Scientist: The target is a baseplate protein from Herelleviridae, possibly a single domain of it: MAIATETAHVSQAIAFSKRTDLWLELAKSSEWTDETEPDAESSSTTALTEPLVYAKVNQINLIYKKPSDDTSDDPSDVIIYGGQKWLPVGEADAYKNDAKFVLFTVSIDVGAVPTFSWRQSGIVDGVVLANGTTGVIATADKVTSVGNLYMYDNHVVNNYTDDMKLVISYVAEF

The starting minibinder is: QEMELVESDDENVVTYVFAFDFDDGFRVYVRITFYYKNKGKAKEFRRFLALYARRRRRRRRRRR

Here is the predicted structure of the unmutated complex.
């Protein structure tokens, strides 16, 4: 087997960052056996079986880690987890900055769908909406098929109510 | 994968974060932000998340 270089990881992130067909799949209204201990994720999982809402990714960026010795404040700084700052970058500067990460963001605006509760969140492609359905958000009963599940997480119950806005951001390392 | 509740100056905003690893060392970070209109509902959810996080820390100690 060939050794994967950092250049290969950056190339994979570049390719993923060009996707325009990704959707967030929110799923599982039924309780975990123990609500304080969601089931463990499995890399062999190919589908979430109790889908509820689909929302199209509305922002996707190639990003890199801001060097730890760079203490500047930049308007473009992004913080997701643990205080780590990230910066967006174009393809031309991706390799020199080791940009092997992709940031993607999904928003569900006030009133976009009815109230629901969910426990799984996944990123999918191949979403096909039913005849007469258009837009960037849909309840699962208006989705006729889904393609690949790229990643998902099991989490504590979250509730969306129609008087709130929800924003979910992911950073995926390649 | 430890969930962390993010401190916020805005009573109407609740944010939590977590990270998880796949078997091959691939990492994903997640940040979820809820923008409530009702600060009472935001406070209730924040309290729920704090309790949930405390229960998960207790379980990890017992599995040692």
């Amino acid at each position: 087997m060939a050794i994967a270089t950092e250049t290969a990881h950056v190339s994979q992130a570049i390719a993923f960052s060009k996707r325009t067909d990704l959707w967030l799949e929110l799923a599982k209204s039924s309780e975990w056996t123990d609500e304080t201990e969601p089931d463990a994720e499995s890399s062999s999982t190919t589908a979430l079986t109790e889908p509820l809402v689909y929302a199209k990714v509305n922002q996707i960026n190639l990003i890199y880690k801001k060097p730890s010795d760079d203490t500047s404040d930049d308007p473009s700084d992004v913080i997701i987890y643990g205080g780590q700052k990230w910066l967006p970058v174009g393809e031309a500067d991706a390799y020199k900055n080791d940009a092997k990460f992709v940031l993607f963001t999904v928003s569900i605006d006030v009133g976009a769908v009815p109230t629901f509760s969910w426990r799984q969140s996944g990123i999918v492609d191949g979403v096909v909406l039913a005849n007469g359905t258009t837009g960037v958000i849909a309840t699962a009963d208006k989705v006729t098929s889904v393609g690949n599940l790229y990643m998902y997480d099991n989490h504590v119950v979250n509730n969306y109510t129609d008087d709130m806005k929800l924003v979910i951001s992911y950073v995926a390392e390649f | 994968q430890e969930m962390e509740l993010v401190e916020s100056d805005d009573e109407n905003v609740v944010t939590y974060v977590f990270a998880f690893d796949f078997d091959d060392g691939f990492r994903v970070y997640v940040r979820i932000t809820f923008y409530y209109k009702n600060k009472g509902k935001a406070k209730e959810f924040r309290r729920f998340l704090a309790l949930y996080a405390r229960r998960r820390r207790r379980r990890r100690r017992r599995r040692r």

Colleague: All the structures and outcomes we discuss are computed predictions, plausible but unverified by measurement.

Scientist: The binder's Ala19 rests on target Tyr81, and its Tyr35 on target Lys165 and Val167. Does Ala19Leu with Tyr35Glu make a better binder?

Colleague: No, a far worse one is predicted, so the starting design remains our reference. Leu19 still meets Tyr81, while Glu35 keeps the backbone hydrogen bond to Lys165 but loses Val167. Leucine may crowd Tyr81, though the two effects can't be separated.

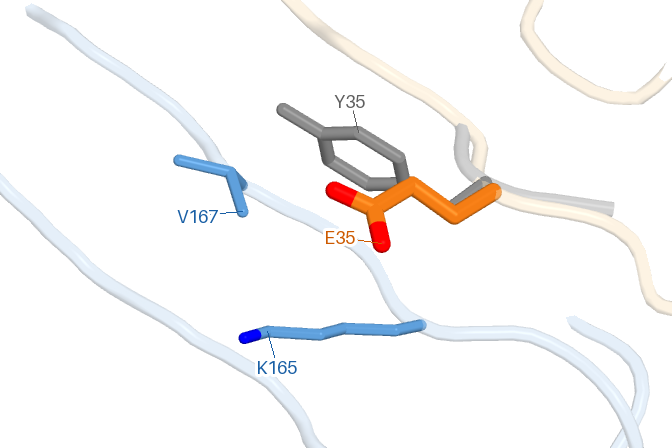
Tyr35Glu, with the old side chain in gray, the new one in orange, and target Lys165 and Val167 in blue. Throughout, dashed lines are the polar contacts of just the one model drawn; some don't hold up in repeat predictions, and the text doesn't count them.

Scientist: Binder Val17 touches target Tyr81, Arg31 hydrogen-bonds to target Ile80's backbone, and Phe48 covers target Val156 and Val157. How do Val17Glu, Arg31Trp and Phe48Met together change binding?

Colleague: They sharply erode predicted binding. Trp31 reaches target Tyr81, Leu103, Ser169 and Val171, but Glu17 leaves Tyr81 and Met48 finds no lasting partner. The new ring probably can't repay the nonpolar packing lost elsewhere.

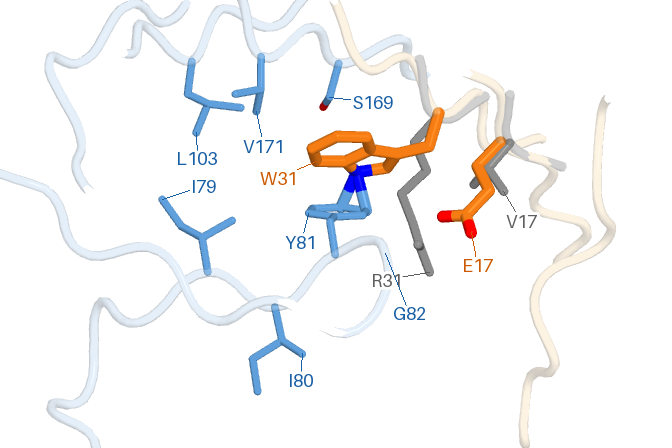
Arg31Trp and Val17Glu near target Ile80, Tyr81, Gly82 and Val171.

Scientist: Binder Phe26 lies against target Ala172, Glu173 and Phe174, and Phe34 against target Asn158 and Leu166. Rate Phe26Tyr with Phe34Ala.

Colleague: Harmful, most likely. Tyr26 keeps only Glu173, and Ala34 merely grazes the target strand around Leu166. Trading a ring for a methyl group may leave a hollow there.

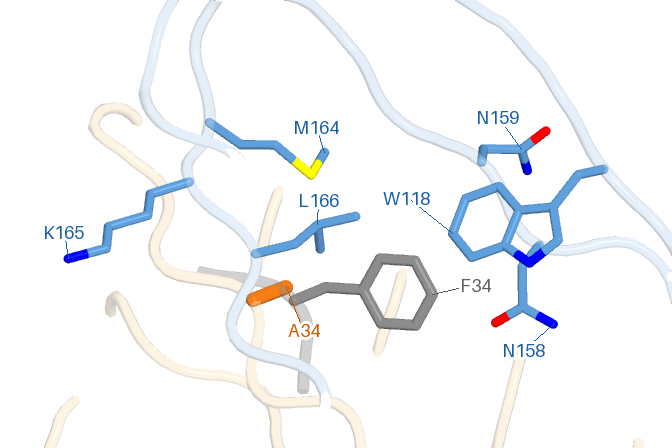
Phe34Ala beside target Asn158, Met164 and Leu166.

Scientist: Near Phe34, the binder's Tyr36 sits on target Met164. Would Phe34Met with Tyr36Phe hurt the binder's grip?

Colleague: Yes, it is expected to weaken. Both new residues touch Met164, and Met34 retains target Leu166 but not Asn158. Being hydrophobic seems insufficient: the ring at 34, the hydroxyl at 36, or both may matter.

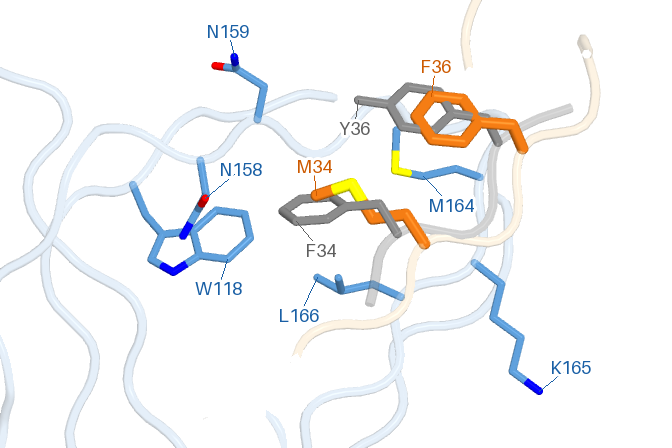
Phe34Met and Tyr36Phe with target Asn158, Met164 and Leu166.

Scientist: Binder Tyr16 hydrogen-bonds to target Asn158, and Arg56 to target Thr36's backbone. Do Tyr16Leu and Arg56Asn, plus Tyr36Leu over target Met164, improve the binder?

Colleague: No, the model makes it far worse. Leu36 still reaches Met164, but Leu16 only brushes Asn158 and Asn56 disengages. Losing those hydrogen bonds and aromatic surfaces together is a plausible cause.

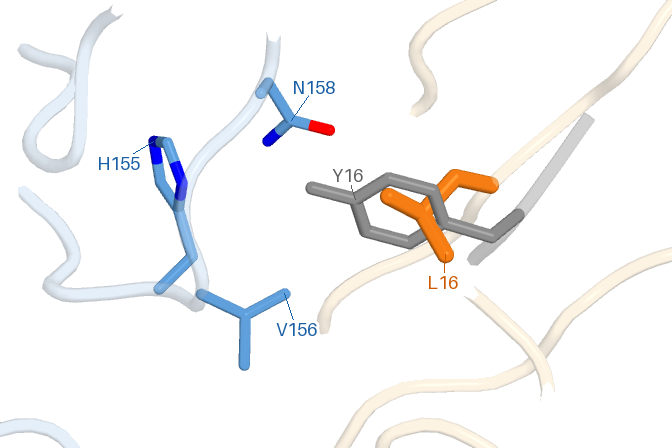
Tyr16Leu next to target His155, Val156 and Asn158.

Scientist: Binder Phe18 leans on target Asp153, and Arg63 forms a salt bridge with target Glu37. Briefly, what do Phe18Leu and Arg63Lys do?

Colleague: They leave predicted binding about as is, so neither is kept. Leu18 shifts to target His155, and Lys63 has no stable contact. A salt bridge near the binder's end may be too exposed to contribute much.

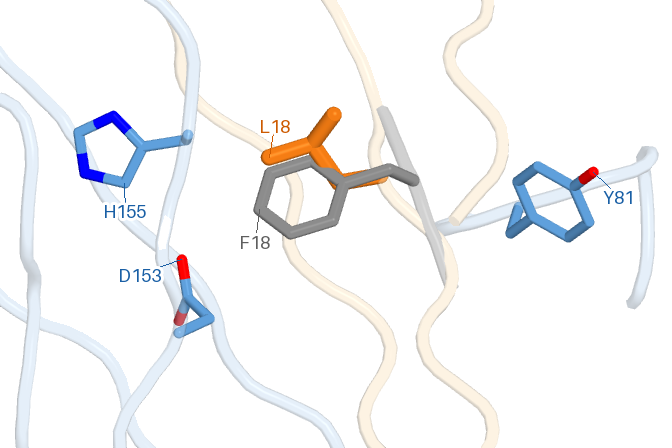
Phe18Leu among target Tyr81, Asp153 and His155.

Scientist: Rate Phe18Arg, Arg31Glu and Tyr35Arg together. The old side chains touch the target at Asp153, at Ile80, and at Lys165 and Val167, respectively.

Colleague: Very harmful, most likely. Arg18 bonds to target Asn154's backbone, Glu31 trades Ile80 for target Tyr81, and Arg35 keeps only its backbone bond. Binder Val17 and Ala19 also lose Tyr81. The strands stay paired, which suggests that the side-chain packing is what suffers.

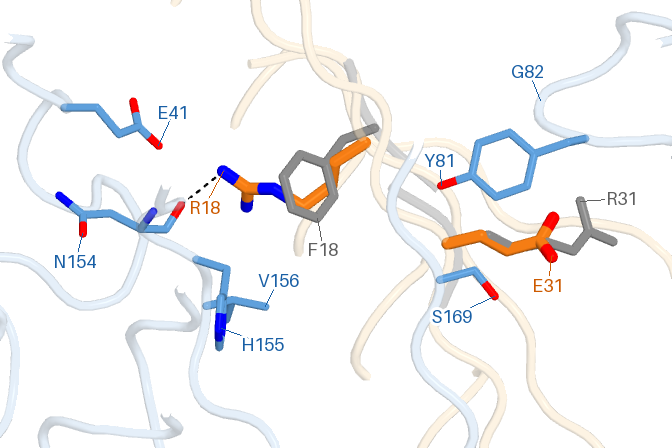
Arg31Glu and Phe18Arg with target Tyr81, Asn154, His155 and Ser169.

Scientist: Binder Phe45 skims target Val157 and Asn158, while Tyr36 meets target Met164. Would Tyr36Phe with Phe45Glu loosen the grip?

Colleague: Yes, severely, in the prediction. Phe36 holds Met164, but Glu45 makes no consistent contact, and binder Phe48 loses target Val156 and Val157. A charge on this nonpolar helix face may unseat it.

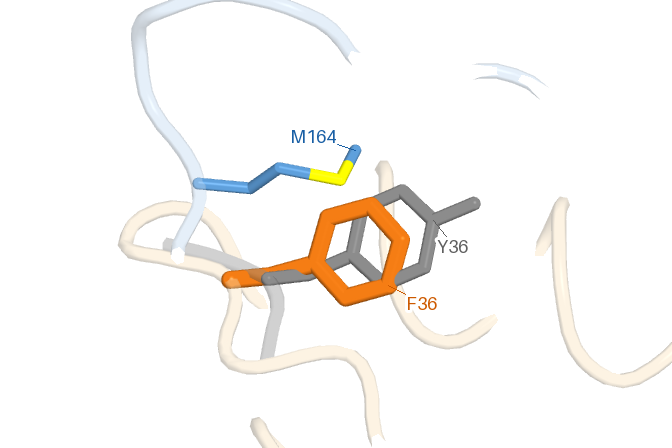
Tyr36Phe against target Met164.

Scientist: Binder Phe18 touches target Asp153, Phe22 grazes target Met151, and Phe26 covers target Ala172 through Phe174. Do Phe18Leu, Phe22Arg and Phe26Trp make a better binder?

Colleague: No, it is predicted to be much the same. Leu18 meets target His155, Arg22 bonds to target Glu173's backbone, and Trp26 lies against that glutamate. The new bond may offset the reduced packing.

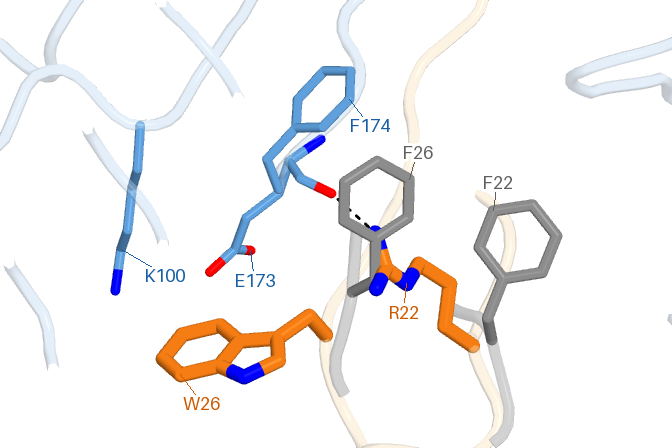
Phe26Trp and Phe22Arg near target Lys100, Glu173 and Phe174, with the old binder laid onto the new pose.

Scientist: Binder Thr33 pairs backbone to backbone with target Val167, along the strand from Tyr36 and its target partner Met164. Explain how Thr33Gly with Tyr36Lys changes binding.

Colleague: Modelled binding erodes badly, and the mutant can't be placed reliably enough to read its contacts. Glycine generally destabilizes strands, and lysine is a poor substitute for a ring on methionine, so either could contribute.

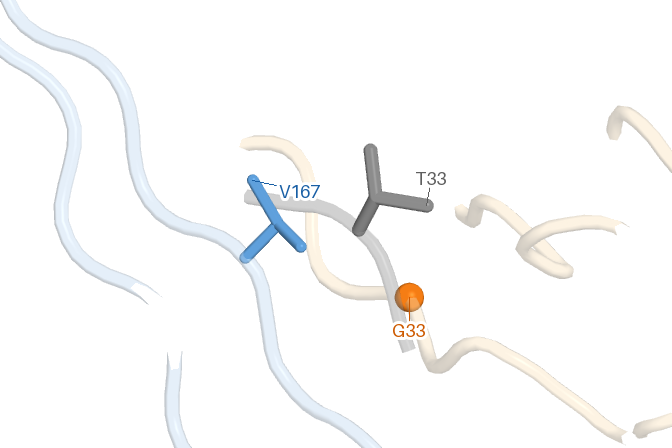
Thr33Gly beside target Val167, with the mutant laid onto the reference's pose.

Scientist: Binder Gln1 has no regular partner, Tyr52 rests on target Thr36 and Val156, and Arg56 bonds to that threonine's backbone. Rate Gln1Lys, Tyr52Phe and Arg56Trp.

Colleague: Neutral, most likely. Lys1 gains a salt bridge with target Glu41 and a bond to target Asn154's backbone. Phe52 preserves the packing, but Trp56 disengages and binder Arg59 loses its polar contacts. Gains and losses may cancel.

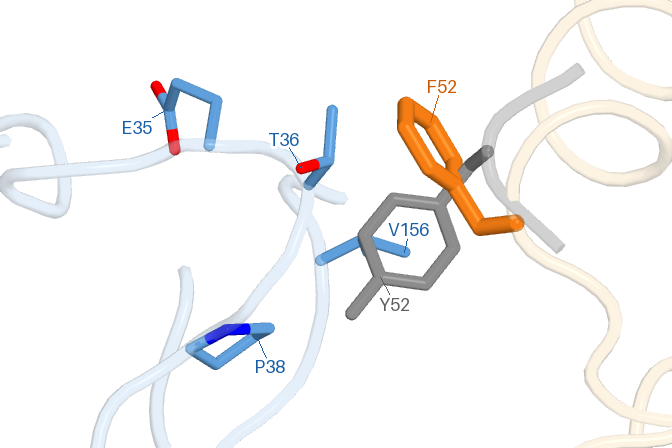
Tyr52Phe with target Glu35, Thr36, Pro38 and Val156.

Scientist: Binder Val17 touches target Tyr81, Asp24 has no settled contact, and Tyr52 meets target Thr36 and Val156. Would Val17Ala, Asp24Asn and Tyr52Phe hurt the grip?

Colleague: No, they are predicted to improve it, and this mutant becomes the reference. Ala17 and Phe52 keep those partners, Asn24 reaches target Ser43, and binder Glu4 bonds to target Gly82's backbone. Alanine may fit more easily beside Tyr81, and removing a negative charge may help near target Glu41, but no single mutation can be credited.

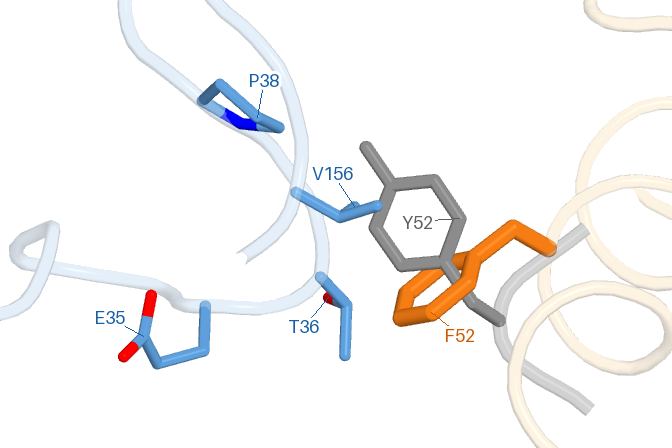
Tyr52Phe beside target Thr36, Pro38 and Val156.

Scientist: Binder Phe22 now contacts target Glu41, Ser42, Ser43 and Tyr152, with Phe18 still on target Asp153. Does Phe18Met with Phe22Tyr bind better?

Colleague: No, the prediction is about level. Tyr22 adds a hydrogen bond to Tyr152's backbone but gives up the serines, and Met18 only skims target Tyr81. It looks like an even trade.

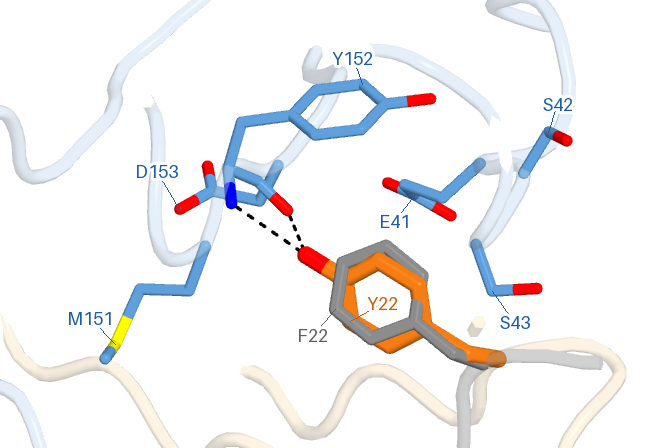
Phe22Tyr among target Glu41, Ser42, Ser43 and Tyr152.

Scientist: Binder Tyr29 nestles among target Ile80, Tyr81, Trp86 and Val171, and Tyr36 remains on target Met164. How do Tyr29His and Tyr36Glu affect binding?

Colleague: Computed binding falls steeply, with no dependable bound arrangement. Both mutations put smaller, more polar groups against nonpolar surfaces, which probably explains it.

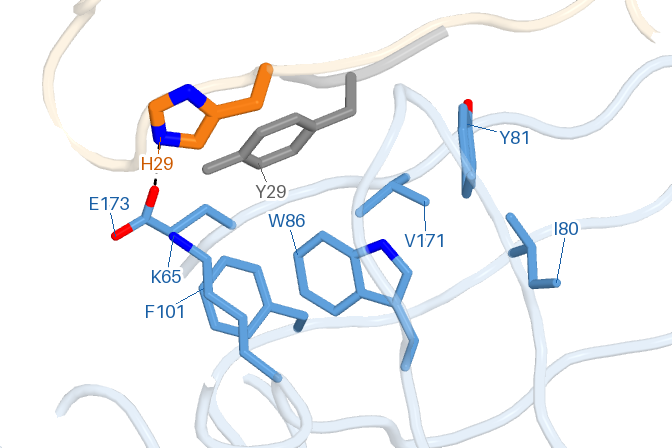
Tyr29His with target Ile80, Tyr81, Trp86 and Val171.

Scientist: In this reference, Phe26 touches target Met151 and Ala172, and Leu49 just reaches target Val156. Rate Phe26Tyr with Leu49Ala.

Colleague: Harmful, most likely. Tyr26 only brushes target Glu173, Ala49 has no firm contact, and binder Arg27 loses its backbone bond to Glu173. The hydroxyl may disturb this end of the strand pairing, though shortening the leucine could also matter.

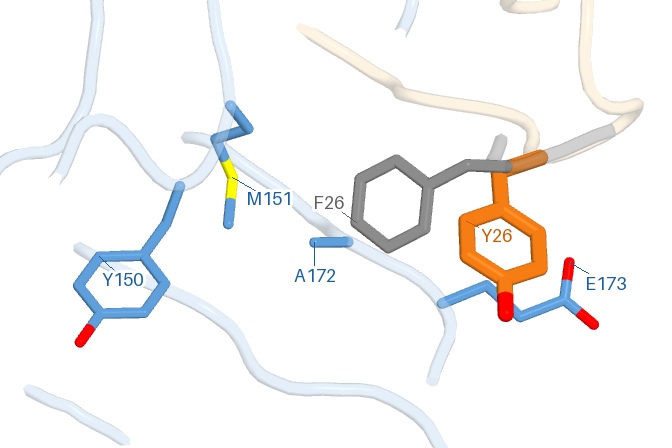
Phe26Tyr near target Met151, Ala172 and Glu173.

Scientist: Binder Gln1 is still unengaged, and Ile32 lies against target Ile168. Would Gln1Lys with Ile32His weaken the hold?

Colleague: No, the model has it strengthening, so both mutations join the reference. His32 keeps Ile168 and hydrogen-bonds to target Asp153, while Lys1 again engages target Glu41 and Asn154. Binder Lys41 also gains a salt bridge to target Asp163. Histidine seems suited to a spot with both nonpolar and acidic neighbors. Gln1Lys appeared in a neutral mutant earlier, but in different company, so the credit stays shared.

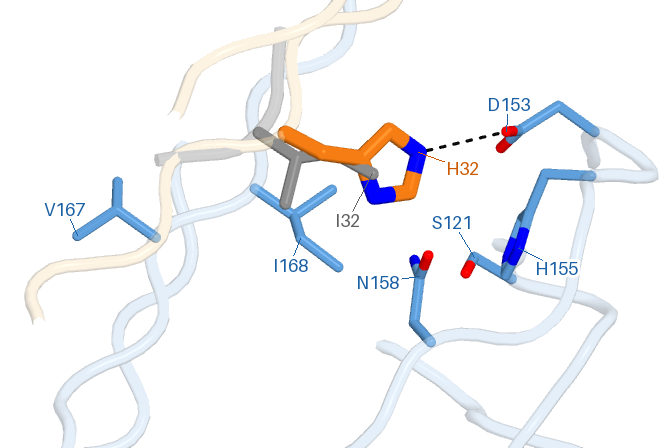
Ile32His with target Asp153, His155 and Ile168.

Scientist: Binder Phe18 now sits on target His155, while Lys43 has no persistent target contact. Do Phe18Met and Lys43Arg make a better binder?

Colleague: No, predicted binding hardly differs. Met18 moves to target Asp153 and Arg43 stays free. Position 18 appears to accept several nonpolar side chains.

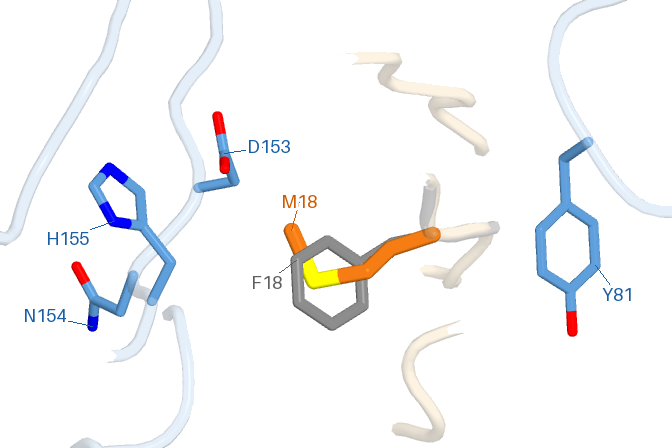
Phe18Met beside target Asp153, Asn154 and His155.

Scientist: Binder Tyr35 lies across target Lys165 and Val167, and Arg55 grazes target Thr36. Explain what Tyr35Glu with Arg55Glu does.

Colleague: It leaves computed binding about unchanged, and the reference stands. Glu35 again keeps Lys165 and loses Val167, while Glu55 settles against Thr36. That casts suspicion on Ala19Leu in the first mutant, although the surrounding sequence differs.

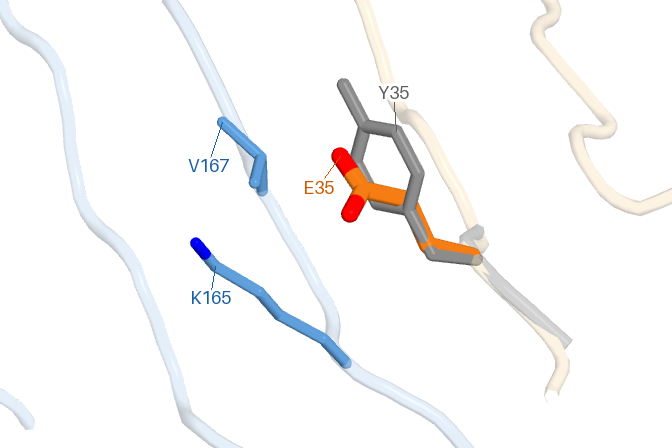
Tyr35Glu against target Lys165 and Val167.

Scientist: Which design comes out best overall?

Colleague: The one carrying Gln1Lys, Val17Ala, Asp24Asn, Ile32His and Tyr52Phe. It is predicted to bind better than the start, with a confidently modelled interface: KEMELVESDDENVVTYAFAFDFDNGFRVYVRHTFYYKNKGKAKEFRRFLALFARRRRRRRRRRR

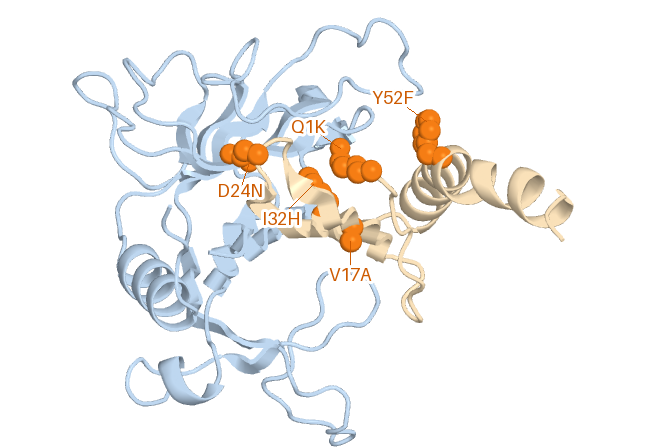
The whole final complex, with the target pale blue, the binder pale orange, and side chains that differ from the start as orange spheres.

Scientist: So what does this target want from a binder?

Colleague: The predictions favor a binder strand, roughly positions 27 to 37, whose backbone pairs with the target from Glu173 back to Asp163. Along it, they favor aromatic residues on nonpolar patches: Phe26 on target Met151 and Ala172, Tyr29 on target Ile80, Trp86 and Val171, Phe34 on target Trp118 and Leu166, and Tyr36 on target Met164. The helix adds Phe45, Phe48 and Phe52 over target Val156 through Asn158.

Around that core, they favor small residues at binder positions 17 and 19, facing target Tyr81, and a neutral Asn24 by target Ser43. The favored polar groups have specific partners: binder Lys1 with target Glu41, Tyr16 with target Asn158, Arg31 with target Ile80's backbone, and His32 with target Asp153.

They argue against charges at binder positions 17, 36 and 45, glycine in the pairing strand, tyrosine at 26, and replacing the rings at 16, 29, 34, 36 or 48. Position 18 and the arginine-rich tail look more forgiving. Since every mutant combines mutations, each of these preferences is an inference.